# A helical minibinder on the strands of a RidA family protein

The target is a RidA family protein from the Terrabacteria group, and the sequence used here may be a single domain of it. Its site is a surface of β-strands with their adjoining loops, together with the amino terminus of the chain.

Target sequence: MPLEDKATRLRIMREIAKYDMDTSLMNCSVINGVVYIDGRVSPMRSAGAPTDLRRVFENLEDTFRGMRDIQDVVIAVAYDTS

The binder is a 65-residue miniprotein that meets this site with its first and second helices.

Starting design: MEERREELREDLRAVKRAVRNFKRMGLYNERGRELVERMIRNIIERYKEDPELFDEVLREVIAEA

Co-folded model of the target and the binder:
């Protein structure tokens, strides 16, 4: 993984970490500036109100597409309701 | 230089992990396969000037456990 793609991946993971969700079964890869997110995402056990994970990732996708070093974003995750 | 070879190896391993993950979750369906296909097309385009390198590393990664 080129150094630029590693830096982009770290930035992506930091943005995702700002949300209260369980990403332990999620994978993020960056290939030539294109972000690929797959796997499974769940609400955190401590969330009293339901988290709209689909809307969270829609907002994240918009945020990532606005970043300078990201050429495209491809998200194919399964959302759990635990 | 081995730097470009290692970069390709890591990219192809990412594809292999994505396929494995989709299969484990029962999600290697039309959408999961589309994501994997897009990953592969991106890698092929990046390395299209050196198809021998691509073939060598692909065989290496496929043979990994």
């Amino acid at each position: 993984m080129p150094l630029e793609d590693k830096a982009t991946r770290l930035r992506i993971m930091r943005e995702i970490a700002k949300y209260d969700m369980d990403t332990s079964l999620m994978n993020c890869s960056v290939i030539n500036g294109v972000v690929y997110i797959d796997g499974r995402v769940s609400p955190m056990r401590s969330a009293g109100a339901p988290t709209d994970l689909r809307r969270v990732f829609e907002n994240l996708e918009d945020t990532f597409r606005g970043m300078r070093d990201i050429q495209d974003v491809v998200i194919a995750v399964a959302y759990d309701t635990s | 230089m081995e730097e470009r070879r290692e970069e390709l190896r890591e990219d192809l391993r990412a594809v292999k992990r994505a396929v494995r993950n989709f299969k484990r979750m029962g999600l290697y369906n039309e959408r999961g396969r589309e994501l994997v296909e897009r990953m592969i097309r991106n890698i092929i385009e990046r390395y299209k000037e050196d198809p021998e390198l691509f073939d060598e590393v692909l065989r290496e990664v496929i043979a990994e456990a």

All structures and outcomes here are computed estimates of interface quality, and none is backed by experiment.

In the starting model, helix 1 stretches from target Met1 and Pro2, past Ile31, to Asp38, Gly39 and Arg40. Helix 2 covers target Ile31, Asn32, Tyr36, Asp72, Val74 and Ala76. Every mutation is in the binder, and each mutant is made from, and compared with, the running best.

## Helix 2 against the strands

The first mutant has threonine in place of Arg46, and the predicted result is a large gain in binding over the starting design. Arginine rests against target Asn32, whereas threonine forms a hydrogen bond with it. Elsewhere, binder Arg31 reaches target Ala76 and binder Glu10 lets go of target Met1. A short polar side chain probably suits this loop better than a long, flexible, charged one. Thr46 is carried forward.

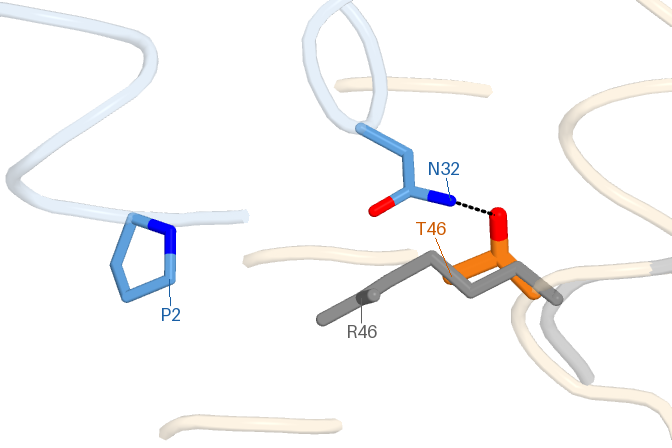
Threonine (orange) in place of Arg46 (gray), with target Pro2 and Asn32 in blue. Dashes in these pictures mark polar contacts in a single prediction; some don't hold up in repeat predictions, and the text doesn't count them.

Our model suggests that aspartate in place of Asn42 severely hinders recognition of the target. In the running best, Asn42 hydrogen-bonds to target Tyr36 and to the backbone of target Ile31. Aspartate keeps the bond to Tyr36 but loses the backbone bond, and the link from binder Thr46 to target Asn32 also goes. Although similar in shape to asparagine, aspartate has no amide hydrogen to donate, and its charge may be costly in the interface. Asn42 stays.

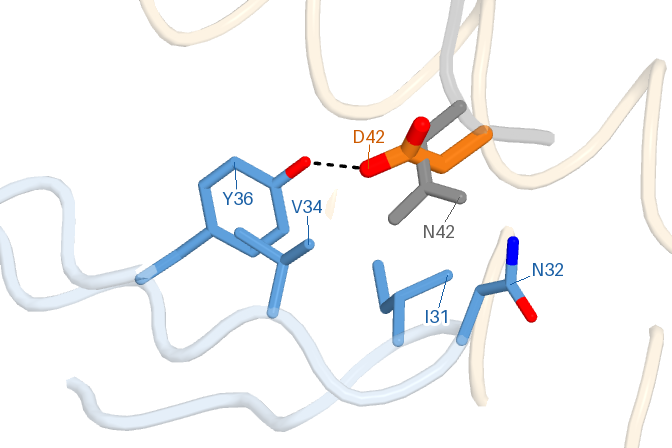
Aspartate in place of Asn42, beside target Ile31, Asn32, Val34 and Tyr36.

The mutant with tryptophan in place of Leu35 and serine in place of Asn42 behaves in the prediction as a badly compromised binder. Leu35 had lain against target Tyr36, Val74 and Ala76, and Asn42 had supplied hydrogen bonds, but the mutant cannot be placed reliably on the target. Tryptophan may be too large, serine too short, or both; this pair cannot separate the causes. Neither is kept.

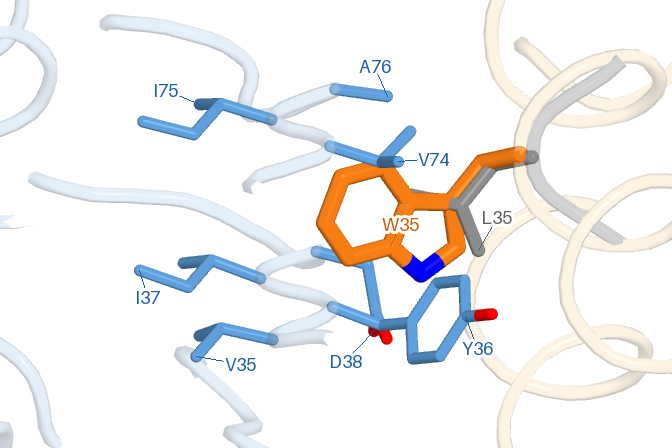
Tryptophan in place of Leu35, laid onto the earlier design's pose near target Tyr36, Asp38, Val74 and Ala76.

## The rim and the middle of the site

With tyrosine in place of Glu7 and glutamate in place of Arg38, predicted affinity is lower than that of the running best. Tyr7 touches target Met1 as well as Pro2, which the glutamate already reached. At binder position 38, the salt bridge to target Asp72, the contact with Val74 and a backbone hydrogen bond to Tyr36 give way to simple contact with Tyr36. Reversing a charge that paired with an aspartate is a plausible cause, although neither mutation is tested alone. Both are dropped.

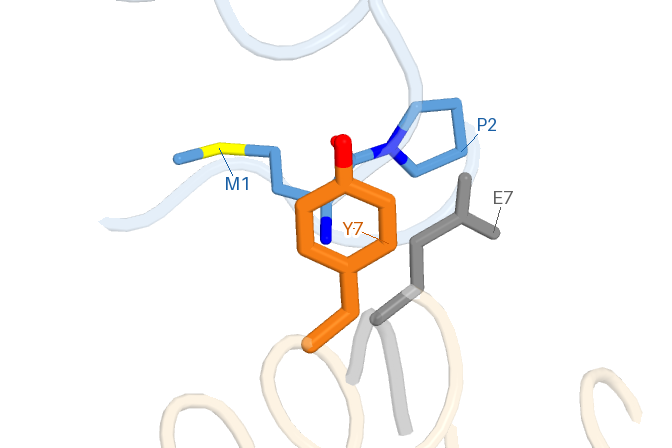
Tyrosine in place of Glu7, with target Met1 and Pro2.

For tyrosine in place of Asn21, computed binding is on a par with the running best. The asparagine only grazes target Asn27 and Asp38, while the tyrosine settles on target Ala76 in a shifted pose. Binder Glu7 exchanges target Pro2 for Met1 and a salt bridge with Lys6, but binder Phe22 leaves target Asp38 and Ala76. The gains and losses appear to cancel, and Asn21 remains.

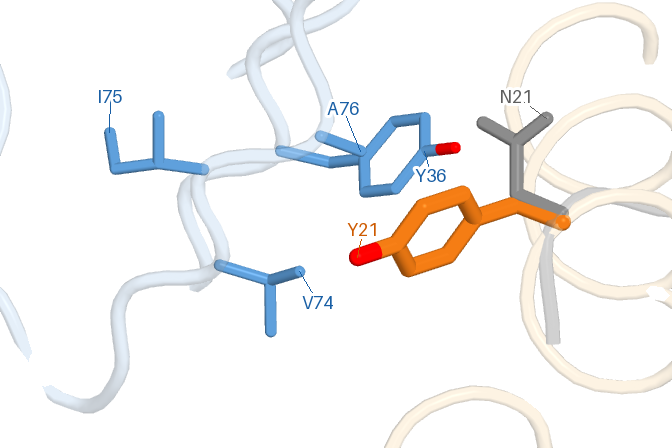
Tyrosine in place of Asn21, with the old binder laid onto the new pose near target Tyr36, Val74, Ile75 and Ala76.

Our model suggests that valine in place of Leu35 has little effect on recognition. The shorter side chain still meets target Val74 but no longer reaches Tyr36 or Ala76, and binder Leu27 parts from target Ala78. The contacts alone do not explain why this costs so little; perhaps leucine fits the surface only loosely. Valine is not adopted.

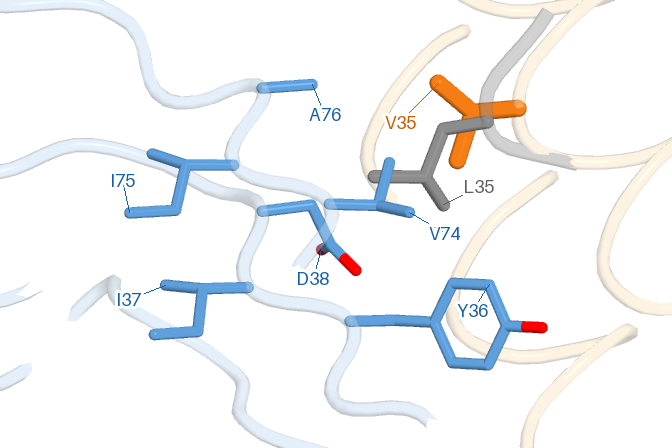
Valine in place of Leu35, facing target Tyr36, Val74, Ala76 and their neighbours.

The mutant with tyrosine in place of Met39 is modelled as a much poorer binder. Methionine lies against target Tyr36, and with tyrosine there no dependable pose emerges. A flexible methionine can mould itself to an aromatic neighbour, whereas a rigid ring may not fit between helix and sheet. Met39 is retained.

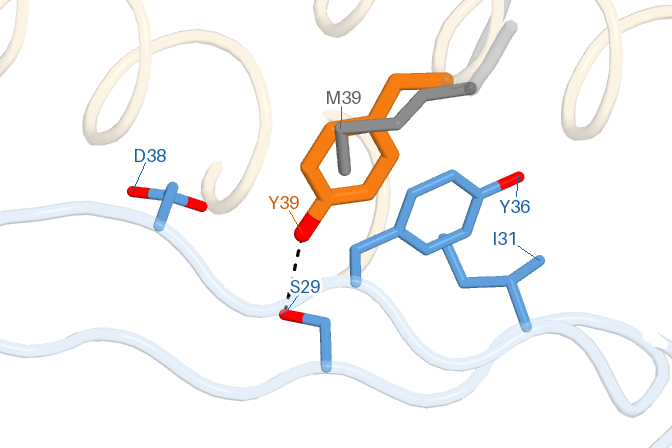
Tyrosine in place of Met39, with target Ser29, Ile31, Tyr36 and Asp38.

With glutamine in place of Glu3, expected affinity is similar to that of the running best. Glu3 just brushes target Pro2, and glutamine makes no lasting contact. Binder Glu7 and Glu10 pick up contacts with target Met1, to no evident benefit. Position 3 seems too peripheral for its charge to matter, and the mutation is set aside.

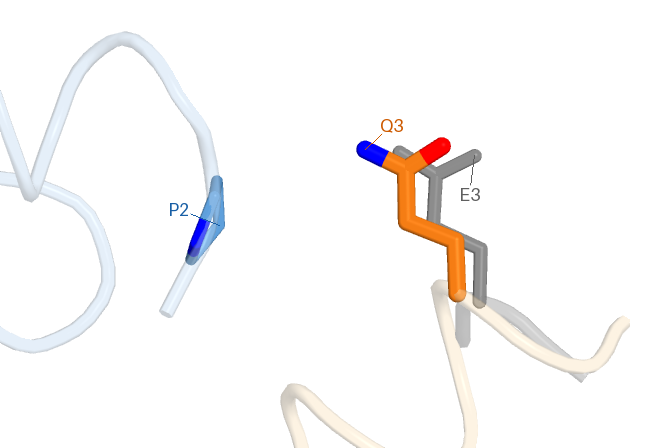
Glutamine in place of Glu3, near target Pro2.

## The surface around target Tyr36 and its flanks

For phenylalanine in place of Leu35, the predicted result is a gain in binding over the running best. The ring keeps leucine's contacts with target Tyr36, Val74 and Ala76 and extends to Ile37 and Asp38. Binder Leu27 loses its contact with target Ala78, and binder Arg31 loses those with target Ile75 and Ala76. A flat ring covering more of the neighbouring strands probably outweighs these losses. Phe35 joins Thr46 in the running best.

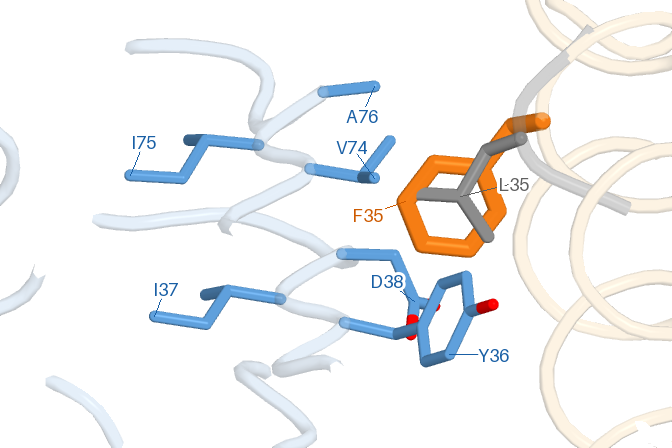
Phenylalanine in place of Leu35, over target Tyr36, Ile37, Asp38, Val74, Ile75 and Ala76.

Our model suggests that glutamate in place of Phe22 greatly hinders recognition. This phenylalanine of helix 1 leans on target Asp38 and Ala76. Glutamate still touches Asp38, but now brings a negative charge close to it. The pose shifts, and binder Met25 comes away from target Arg40. Repulsion between the carboxylates, added to the loss of the ring, is the likely explanation. Phe22 stays.

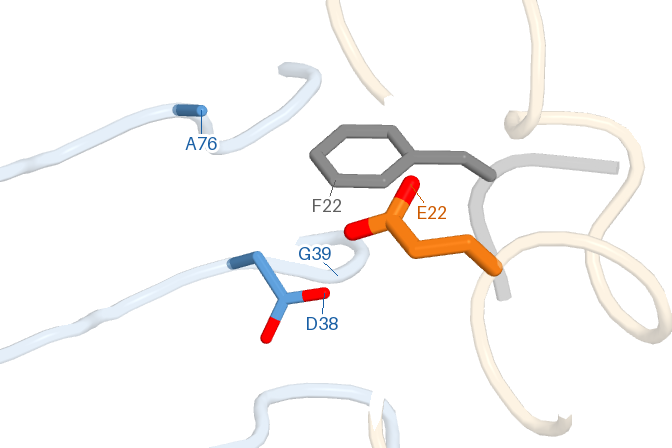
Glutamate in place of Phe22, beside target Asp38, Gly39 and Ala76.

The mutant with valine in place of Asn42 behaves as a weaker binder in the prediction. Valine still touches target Ile31, but its side chain cannot hydrogen-bond to that residue's backbone or to target Tyr36. Nonpolar contact apparently does not replace these bonds. The penalty is milder than it was for aspartate in an earlier background, which fits the idea that charge carries an extra cost here. Asn42 is kept.

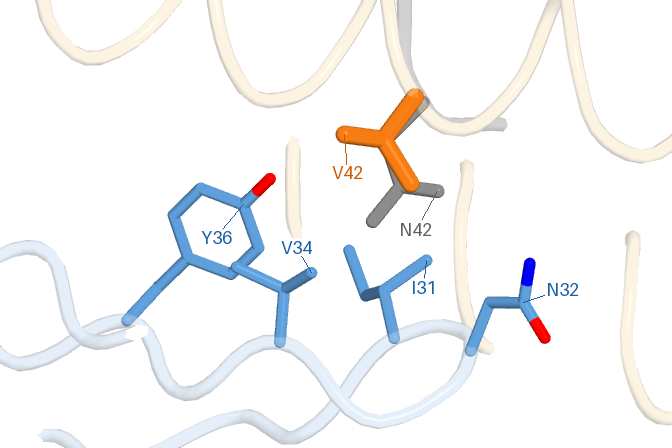
Valine in place of Asn42, with target Ile31, Asn32, Val34 and Tyr36.

With valine in place of Glu7, computed affinity is about the same as that of the running best. Glutamate touches target Met1 and Pro2, and valine touches only Pro2. Neither the charge nor the reach of glutamate seems important at this edge of the site. The running best is unchanged.

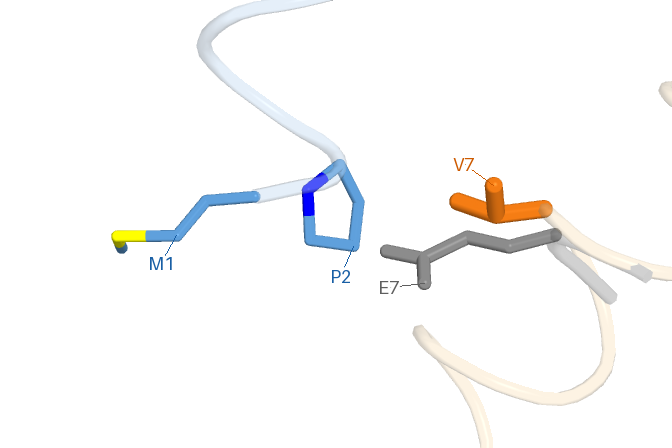
Valine in place of Glu7, near target Met1 and Pro2.

For valine in place of Met39 together with leucine in place of Ile43, the predicted result is a large loss of binding. The original residues sit on target Tyr36 and Ile31, respectively, and the mutant yields no trustworthy arrangement on the target. Both mutations preserve hydrophobic character, so length and branching probably matter on this face of helix 2, although the blame cannot be assigned to either position. Both are discarded.

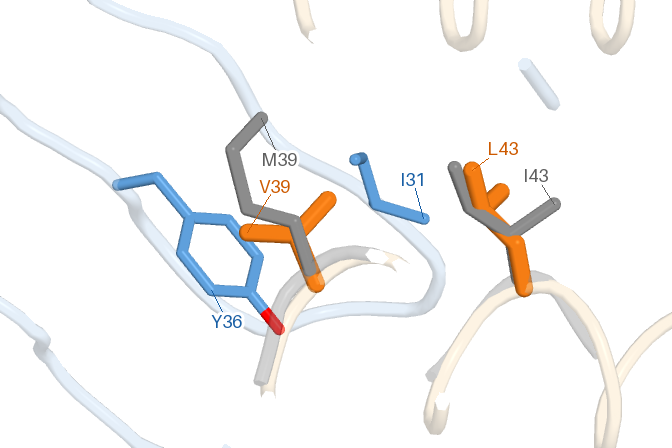
Valine in place of Met39 and leucine in place of Ile43, laid onto the earlier design's pose beside target Ile31 and Tyr36.

Our model suggests that tryptophan in place of Phe35 sharply impairs recognition. Phenylalanine spreads over target Tyr36, Ile37, Asp38, Val74 and Ala76, but with tryptophan the binder's position becomes uncertain. Here tryptophan is the only change, so it can do harm without the serine that accompanied it earlier. Its fused rings probably exceed the available space. Phe35 remains.

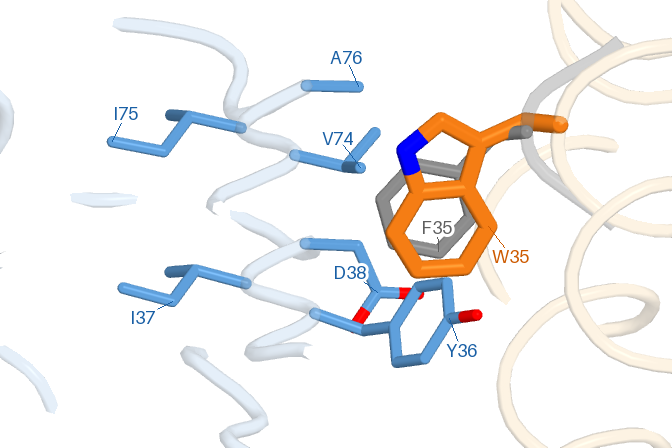
Tryptophan in place of Phe35, with target Tyr36, Ile37, Asp38, Val74, Ile75 and Ala76.

The mutant with tyrosine in place of Asn42 is modelled as a severely compromised binder. Asparagine ties helix 2 to target Ile31 and Tyr36, whereas the tyrosine mutant finds no well-defined binding mode. Tyrosine can form hydrogen bonds, but its hydroxyl lies at the far end of a bulky ring, presumably in the wrong place to stand in for a compact amide. It is not carried forward.

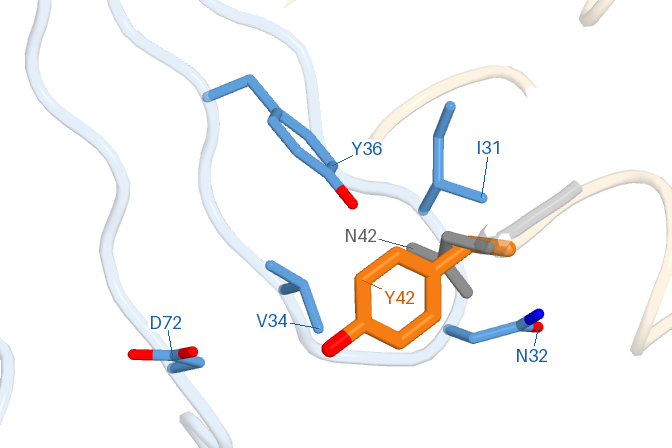
Tyrosine in place of Asn42, among target Ile31, Asn32, Val34, Tyr36 and Asp72.

## The amino termini and the sheet

With serine in place of Glu7 and alanine in place of Val15, predicted affinity is higher than that of the running best. Serine keeps the contacts with target Met1 and Pro2 and adds a hydrogen bond to the Met1 backbone. Position 15 has no persistent contact with the target before or after. Meanwhile, binder Asn42 loses its packing against target Ile31, and Thr46 its hydrogen bond to target Asn32. The new bond may help, as may alanine's greater preference for helices, but the two effects cannot be separated. Both mutations are carried forward.

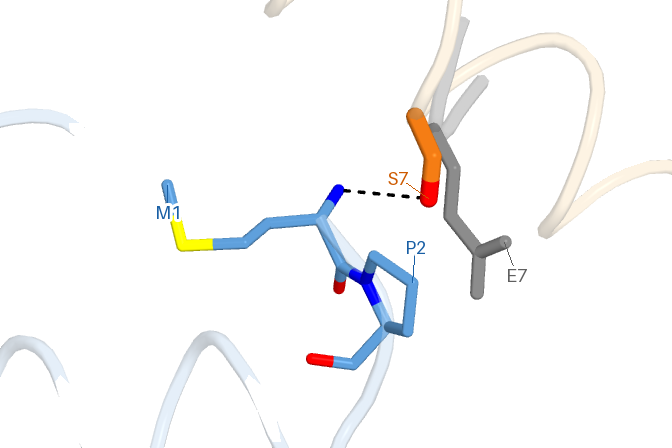
Serine in place of Glu7, with target Met1 and Pro2.

For leucine in place of Phe35, a return to the starting residue, the computed result is a loss of binding relative to the running best. Leucine holds target Tyr36, Val74 and Ala76 but gives up Ile37 and Asp38. Binder Arg31 regains target Ile75 and Ala76, and Asn42 again nestles against target Ile31, without making up the difference. This supports the inference that the ring's wider coverage is valuable, and Phe35 stays.

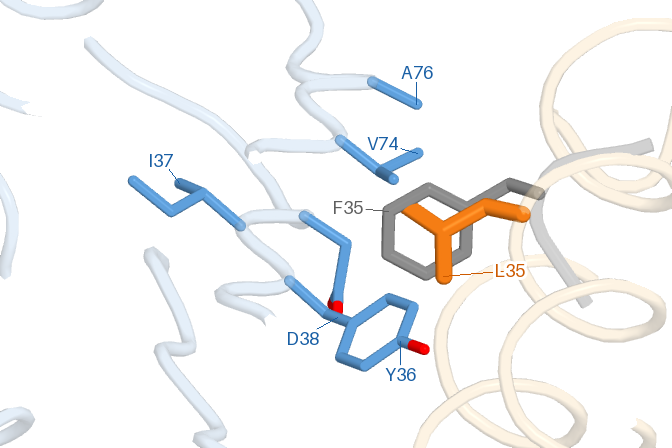
Leucine in place of Phe35, over target Tyr36, Ile37, Asp38, Val74 and Ala76.

Our model suggests that aspartate in place of Glu10 leaves recognition essentially unaffected. Glutamate hydrogen-bonds to the backbone of target Met1, while the shorter aspartate has no stable contact. Binder Asn42 recovers its packing against target Ile31. A bond to the end of a chain, which is often mobile, may be worth little. Glu10 is retained.

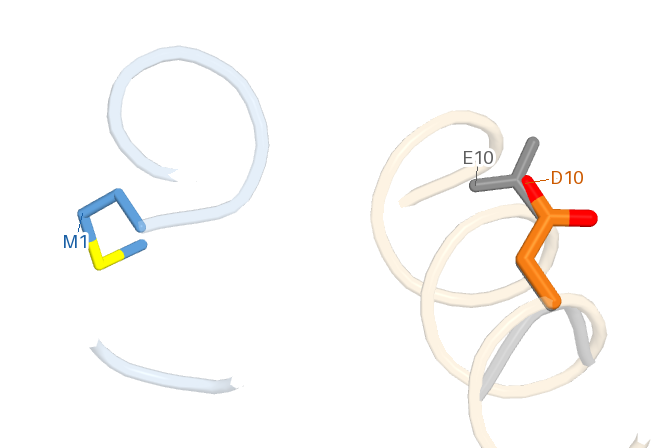
Aspartate in place of Glu10, near target Met1.

The mutant with serine in place of the binder's own Met1 behaves in the prediction as an improved binder. Neither side chain, in the loop before helix 1, engages the target consistently. The new contact appears far along the helix, where binder Arg17 meets target Asn27, so the local contacts do not explain the gain. Ser1 is carried forward.

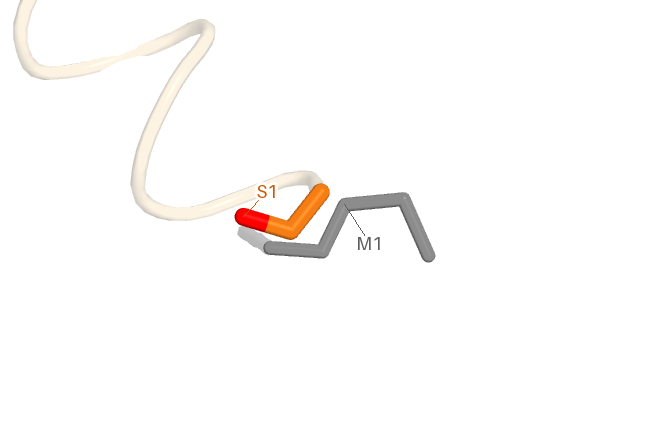
Serine in place of binder Met1, with no target residue close enough to be drawn.

## The whole interface

This last mutant is the best design overall. It has serine in place of Met1 and of Glu7, alanine in place of Val15, phenylalanine in place of Leu35 and threonine in place of Arg46. It is predicted to bind far better than the starting design, and its interface is modelled with confidence.

Final design: SEERRESLREDLRAAKRAVRNFKRMGLYNERGREFVERMIRNIIETYKEDPELFDEVLREVIAEA

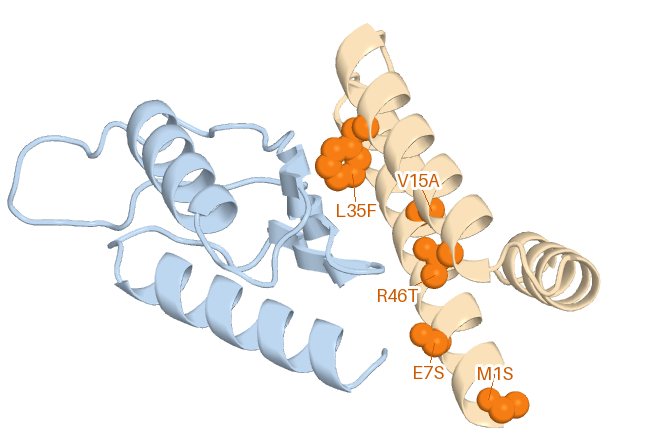
The final complex, with the target in pale blue, the binder in pale orange and the side chains that differ from the start as orange spheres.

The predictions favor a binder whose second helix fits closely on the target's strands. Position 35 does best with phenylalanine, which spans target Tyr36 to Asp38 as well as Val74 and Ala76; leucine and valine cover less. Met39 and Ile43 provide nonpolar contact with target Tyr36 and Ile31. Position 42 favors asparagine, a small neutral amide that bonds to target Tyr36 and the Ile31 backbone. Position 46 favors threonine over arginine beside target Asn32, even though its hydrogen bond does not persist in the final model. Arg38 pairs with target Asp72 and seems worth keeping, on the evidence of a double mutant.

On helix 1, the predictions favor keeping the uncharged ring of Phe22 against target Asp38 and Ala76. Positions 3, 7, 10 and 21 tolerate the single mutations tried. Ser7 and Ala15 help as a pair, and Ser1 helps for no clear structural reason. The changes to avoid are tryptophan at 35, tyrosine at 39, valine at 39 combined with leucine at 43, an acidic, nonpolar or bulky replacement at 42, and a negative charge at 22 facing target Asp38.